# Fitting a minibinder to the helical face of a DUF2383 protein

A phenylalanine juts from one helix of the target, flanked by valines, with charged side chains farther out. It marks the binding site on a DUF2383 domain-containing protein from Cystobacterineae, and the partner we study is a helical minibinder of 63 residues.

The target sequence: MAQAGKDVETLNSFLRGEISAVETYRQAMGHIEHDVRRRTLEECLKDHEQRVEALKERIRQLDGEPAEGSGVWGVFAKVVQGGADLLGEDKAISALEEGEDKGLRDYEQNAGKVHGDLRRFVRMELLPKQKSTHKKLSHLKHTLH

The starting binder: QDPVYGLVRFLKAIADEVPESNPDHKEMTALADALKTASENGDLDGMIRALEDFLDVLERRKQ

Predicted complex (target, then binder):
Amino acid sequence: MAQAGKDVETLNSFLRGEISAVETYRQAMGHIEHDVRRRTLEECLKDHEQRVEALKERIRQLDGEPAEGSGVWGVFAKVVQGGADLLGEDKAISALEEGEDKGLRDYEQNAGKVHGDLRRFVRMELLPKQKSTHKKLSHLKHTLH
Amino acid sequence: QDPVYGLVRFLKAIADEVPESNPDHKEMTALADALKTASENGDLDGMIRALEDFLDVLERRKQ
């Protein structure tokens, strides 16, 4: 009981991070006009969407309630919309890449907080996919002028 | 756990587009730092307040 509740809470923390990433990419893509850059962001968006669904499914298997978007995200979306005119594509991509760095560190630092098959799920499925997403955006960042 | 991917970095990037001589730059930077602190403390209400205050600055700048 207590352990399953803690595992669900840890997975929901990851899920909230992935939901935040999905919404951040959706808002940021509206302000990226370069075709190659948009395609890379679409791939990263799809990666995050896939991890959202994987996390939701695993939380439901534990009889937990998957987290939903929060008021944090709604306000953040408005900030991105209002701030995009100030922010160029290069700086938006750099900020997204820093978010991917943080997401990767979150998985690395917190994988040990879940147990049994869930630890394997985080380390063998979520973490490698986050590393792949991070690599895509890091590569895009290196192409900026 | 940290539910914010890159939000603090986005706010700082936006703040850096405002000249450092403009008081809005200092205010926006402080709000980005407040968001970071609230996130580290798990303070959801603090995160929302920091974001709302940041949005107010942006809206003032648009007229």

No binding has been measured here, and every structure and outcome is a computed prediction. Each design mutates the running best, initially the starting binder, and is compared with it.

## The hydrophobic centre

Let's talk about L7P, in binder helix 1, where the leucine rests on the central phenylalanine, target F76. The mutation is predicted to help binding, and this design becomes the running best. Proline keeps F76 and adds target W73, while the backbone of binder P3 gains a hydrogen bond to target S20 and binder F10 reaches target A28. Proline usually disrupts helices, but this one sits near the helix's beginning, and its compact ring may let the binder settle closer to the aromatics.

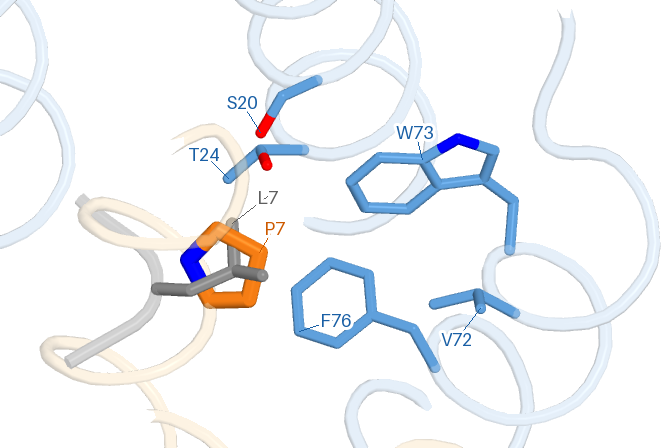
L7P is shown with the old side chain in gray, the new in orange, and target residues including W73 and F76 in blue. The close-ups each come from a single predicted structure, whose polar contacts are dashed; a bond that most other predictions lack is treated as absent in the text.

I48N puts a polar amide in binder helix 3, in place of an isoleucine that touches target V72. Versus the running best, it is predicted to bind about equally well, so I48 stays. Asparagine still meets V72, which suggests that this contact does not require a hydrophobic side chain. Elsewhere, binder Q1 gains a backbone hydrogen bond to target S13, and binder P3 leaves target R16.

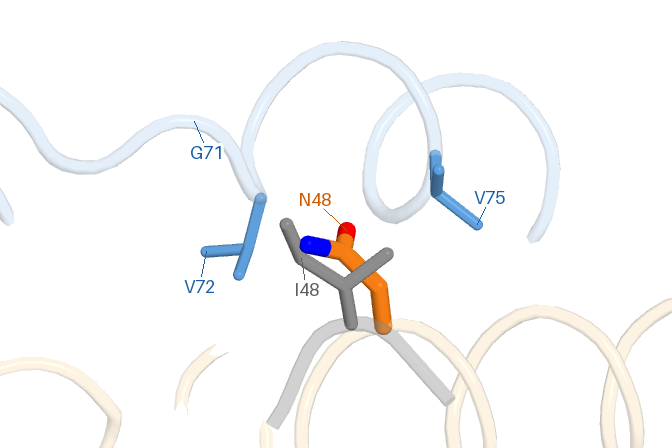
I48N is shown beside target G71, V72 and V75.

F10L replaces a helix 1 ring surrounded by target T24, A28, F76, L87, A92, A95 and L96. Swapping in leucine is expected to make a far stronger binder, and the mutation is carried forward. L10 touches a narrower patch, made up of target A28, V80, L87 and A92. The ring may have been too bulky for this hollow, a reminder that touching more residues need not mean fitting better.

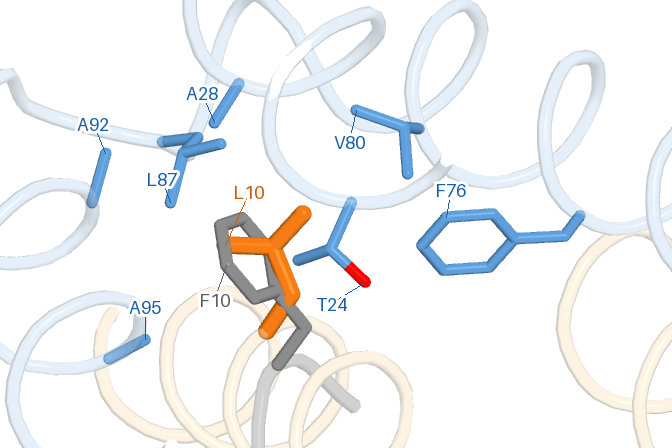
F10L is shown among target residues including A28, V80, L87 and A92.

## The charged flank and the binder's N-terminus

Y5F removes the hydroxyl from a helix 1 tyrosine lying across target E98, G99 and K102. The predicted result for binding is near parity with the running best, and Y5 is retained. Phenylalanine covers the same residues, so the hydroxyl appears to add little.

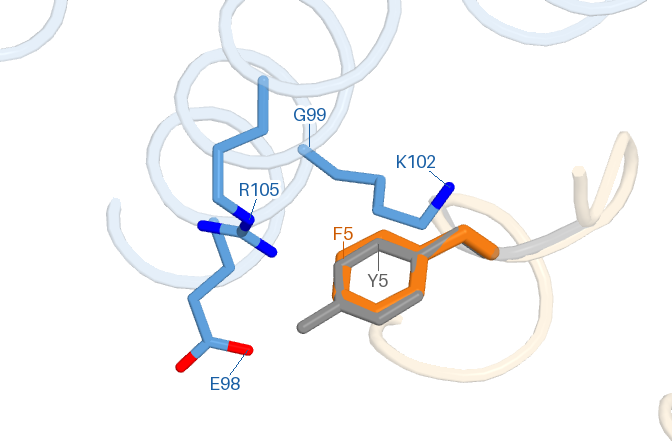
Y5F is shown with target E98, G99, K102 and R105.

A13M lengthens a small helix 1 side chain that sits against target K91. So here's the deal with this design: its modelled binding is far worse, and it is dropped. Methionine adds target S94 and A95, but binder R9 loses its packing against target A95 and E98, and binder L10 loses target A28. The extra bulk probably props the helix away from the surface.

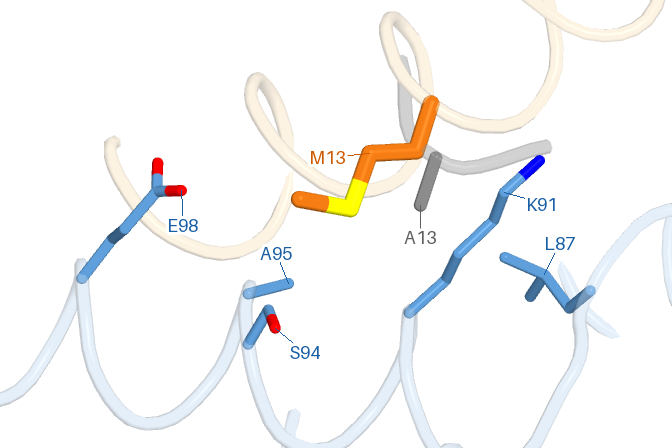
A13M is shown near target K91, S94, A95 and E98.

Let's talk about Q1N, at the tip of the binder's opening loop, where glutamine hydrogen-bonds to target S13. Predicted binding hardly changes, and Q1 stays. Asparagine bonds to both the side chain and the backbone of S13. An extra hydrogen bond at a chain end may be worth little because water competes for the same partners.

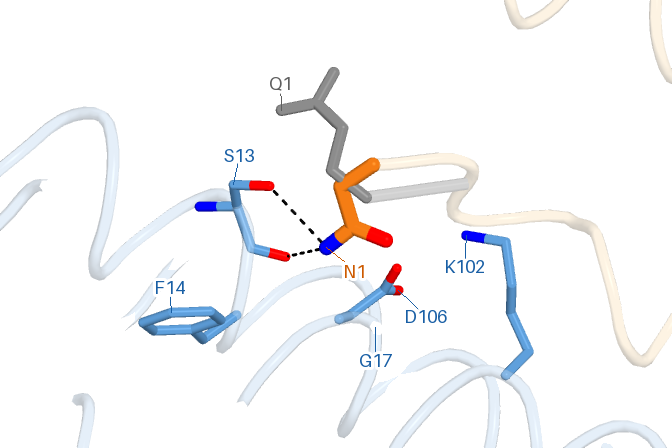
Q1N is shown with target residues including S13, F14 and G17.

Y5E exchanges the ring over target E98, G99 and K102 for an acid. Versus the running best, it is predicted to bind far worse and is set aside. Glutamate keeps only K102. Since phenylalanine is tolerated here, the ring is probably what matters: glycine leaves a flat spot on the target helix for it to cover. Target E98 may also repel the new charge.

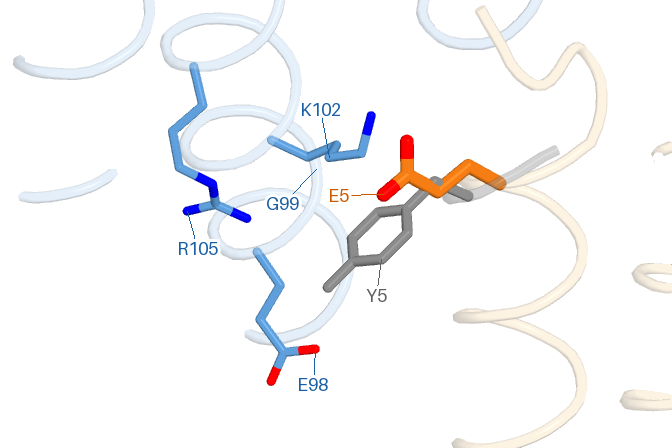
Y5E is shown against target E98, G99 and K102.

## Along the target's valine-bearing helix

I48M gives the binder a longer, unbranched side chain where isoleucine meets target V72. Swapping it in is expected to leave a weaker binder, so I48 remains. Methionine spreads over target G71, V72 and V75. As the shorter asparagine is tolerated, length or flexibility may be the liability.

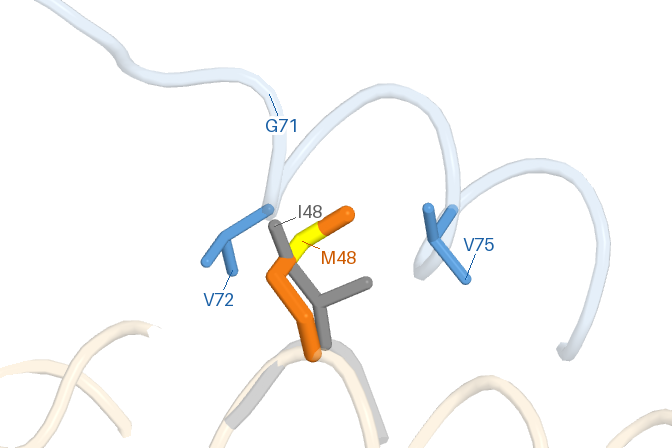
I48M is shown beside target G71, V72 and V75.

F54Y and K62Q come together in helix 3, where F54 touches target V79 and K62 hydrogen-bonds to the backbone of target G82. Computed binding shows a loss relative to the running best, and neither is kept. Both contacts survive, and binder L51 even gains target V72, so the contacts do not explain the loss. We cannot assign it to either mutation alone.

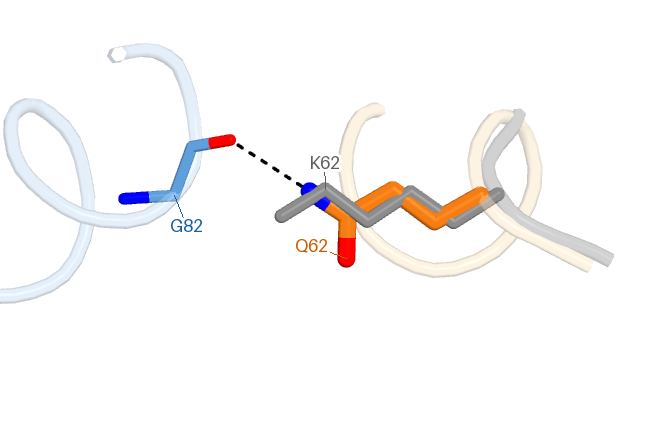
K62Q is shown with target G82.

P7I puts a branched side chain in place of the binder proline that lies against target W73 and F76. Here's the deal with this one: predicted binding is far worse, and proline stays. Isoleucine touches the same aromatics, and binder Q1 gains target D106, but binder I48 loses target V72 and binder L51 loses target F76. Both leucine and isoleucine fare worse than proline, suggesting that a larger side chain here disturbs how the binder seats.

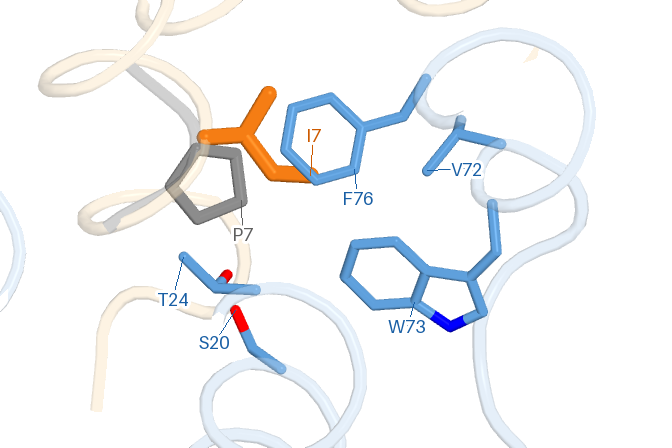
P7I is shown with target residues including V72, W73 and F76.

Let's talk about E52P, in the middle of helix 3, where glutamate only grazes target V75. It is predicted to hurt binding badly and is discarded. The binder can no longer be placed reliably, so there are no new contacts to read. Proline lacks the backbone NH that a helix needs along its middle, and it probably distorts the helix carrying binder L51 and L55.

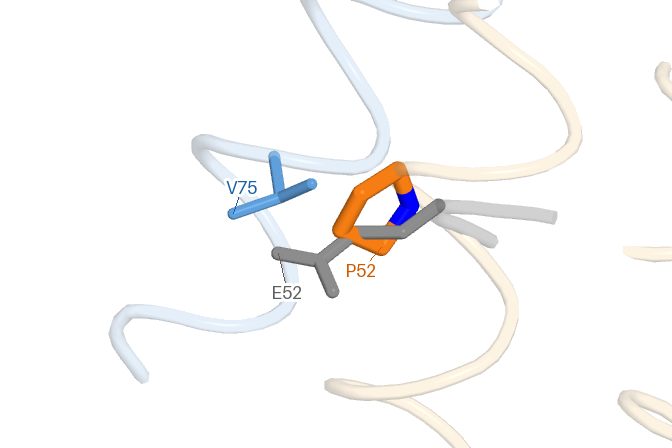
The site of E52P is shown with target V75.

R9M and L51K change both contact helices at once. Binder R9 lies against target A95 and forms a salt bridge with E98, while binder L51 nestles among target V75, F76 and V79. Versus the running best, the pair is modelled as binding far worse and is not kept. M9 retains the packing without the salt bridge, and K51 loses F76. Binder P3, L10 and I48 also lose contacts, though Q1 and E17 gain some. A charge in the hydrophobic centre is a plausible cause, but this design does not isolate it.

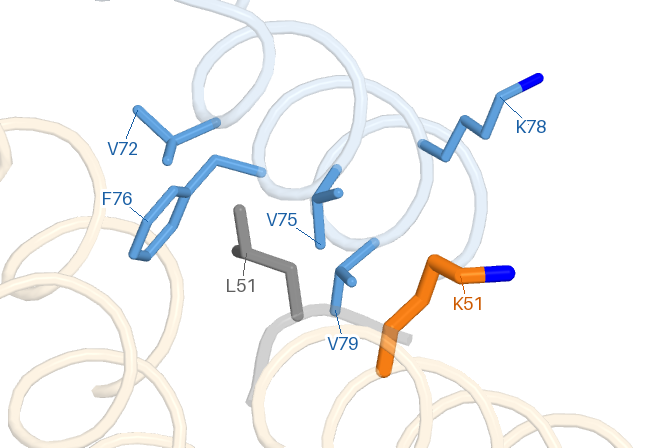
L51K is shown among target residues including V75, F76 and V79.

Y5Q and L51V replace the binder's ring over target E98, G99 and K102 and shorten its leucine against target V75, F76 and V79. Swapping in both is expected to leave a far weaker binder, and the running best stands. No dependable arrangement of the complex emerges. Losing the ring would fit the Y5E result, yet valine's shorter reach and lower preference for helices could matter too.

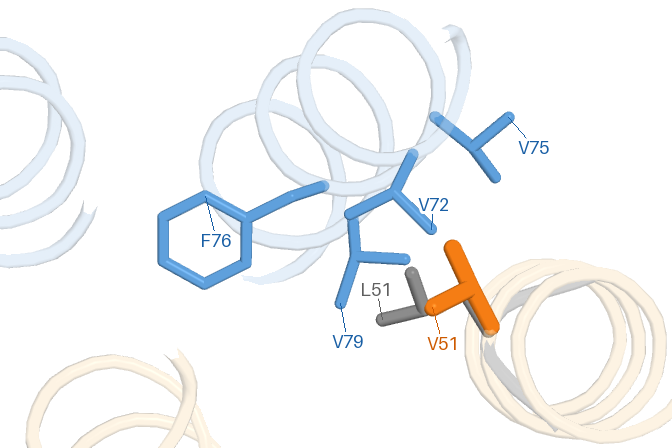
L51V is shown near target V75, F76 and V79, with the variant laid onto the earlier design's pose.

## The rim of the site

D2S and D16Y remove two binder acids: D2, in the opening loop, brushes target K102, and D16, in helix 1, brushes target K91. The predicted result is a loss of binding relative to the running best, so both aspartates stay. Neither replacement makes a lasting target contact, and binder L10 loses target A28. The acids might help through longer-range attraction to the lysines, but their effects cannot be separated here.

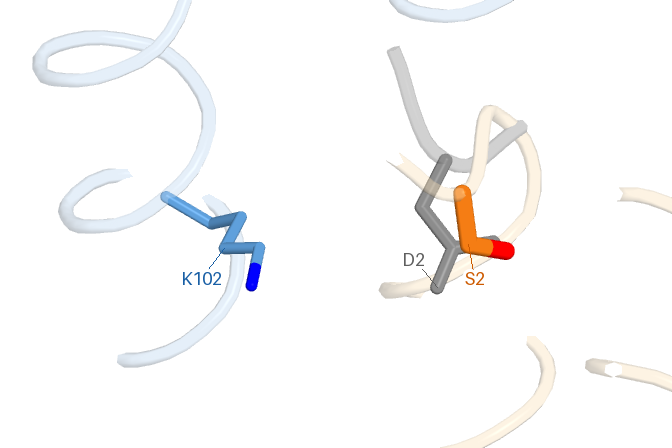
D2S is shown with target K102.

L58Y enlarges a helix 3 leucine that fits against target V79, G82 and G83. So here's the deal: the design is predicted to bind far worse, and L58 is retained. Tyrosine finds no consistent partner, binder K62 loses its hydrogen bond to target G82, and binder R9 no longer packs against target E98. The glycines probably allow a close approach that suits leucine but leaves too little room for a rigid ring.

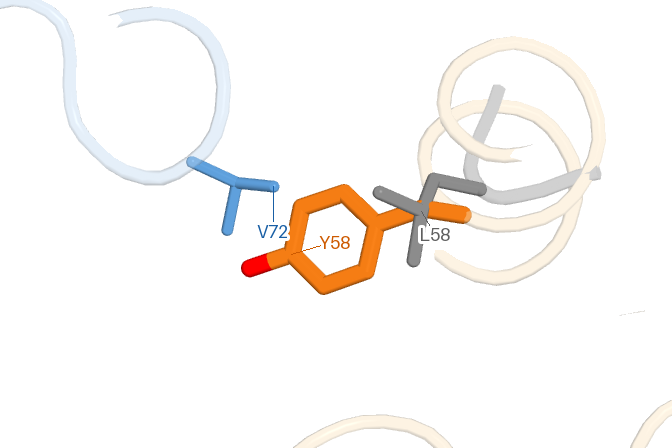
L58Y is shown with target V72, with the old binder laid onto the new pose.

Let's talk about D2L, which changes only the loop aspartate that skims target K102. It is predicted to hurt binding and is dropped. Leucine makes just glancing contact with target R16 and V72. Such faint contacts explain little, although both designs that remove D2 fare worse, consistent with a role for its charge or its shaping of the loop.

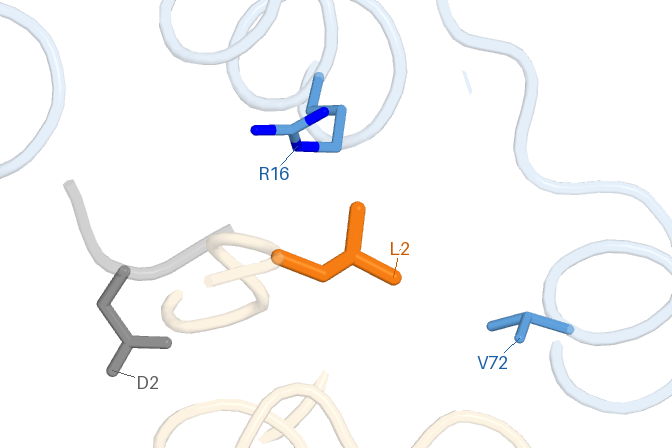
D2L is shown near target R16 and V72, with the old binder laid onto the new pose.

P3D and R9L alter the loop and helix 1. Binder P3 touches target R16 and makes a backbone hydrogen bond to S20, while binder R9 rests on target A95 and E98 and forms a salt bridge with the latter. Versus the running best, the pair is predicted to bind better, and both are carried forward. D3 keeps the proline's contacts and adds target G17, despite the like charge of target D106 nearby. L9 keeps the packing without the salt bridge. Binder D2 now lies against target W73 and hydrogen-bonds to it and to the backbone of target S70. A more adaptable loop may help, as may leucine's hydrophobic packing, but neither mutation can take the credit alone.

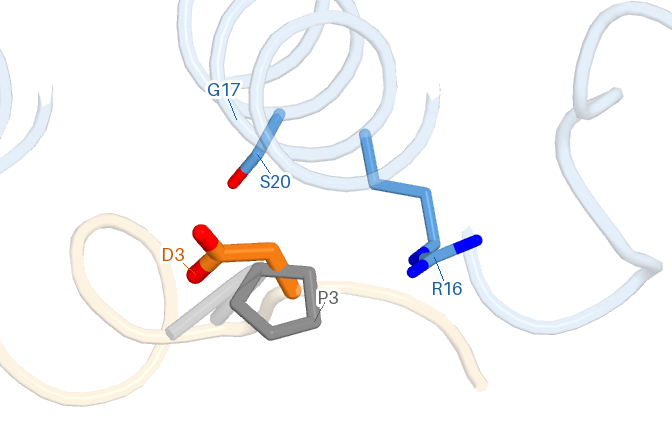
P3D is shown with target R16, G17 and S20.

## The interface as a whole

The overall best design carries P3D, L7P, R9L and F10L, and it is predicted to bind far better than the starting binder.

Its sequence: QDDVYGPVLLLKAIADEVPESNPDHKEMTALADALKTASENGDLDGMIRALEDFLDVLERRKQ

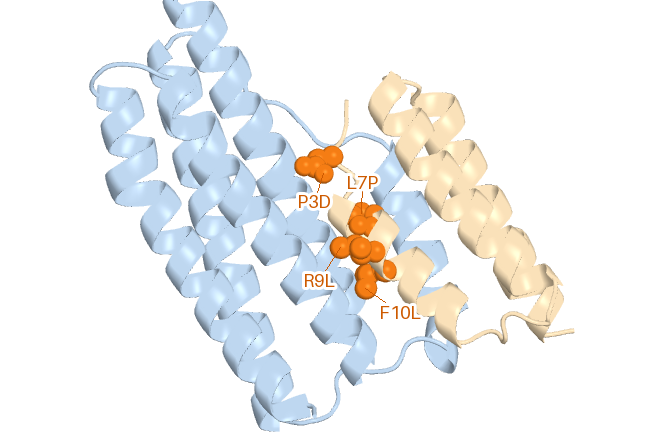
The whole final complex is shown with the target in pale blue, the binder in pale orange, and the side chains that differ from the start as orange spheres.

The predictions favor a hydrophobic centre built from side chains of modest size. On binder helix 1, that means proline at 7 against target W73 and F76, leucine at 10 between target F76, L87 and A92, and a small residue at 13. On helix 3, it means leucine at 58 over target G82 and G83, and probably leucine at 51, which is changed only in pairs. Binder L11, I14, M47 and L55 extend this surface, and E17 forms a salt bridge with target K91, though none of these is varied.

Around that centre, the predictions favor an aromatic ring at binder position 5 over target G99, aspartate at 2, and the combination of aspartate at 3 with leucine at 9. Positions 1 and 48 tolerate asparagine. They argue against extra bulk at 7, 10, 13 and 58, methionine at 48, an acid at 5, proline in the middle of helix 3 and, less certainly, a charge at 51.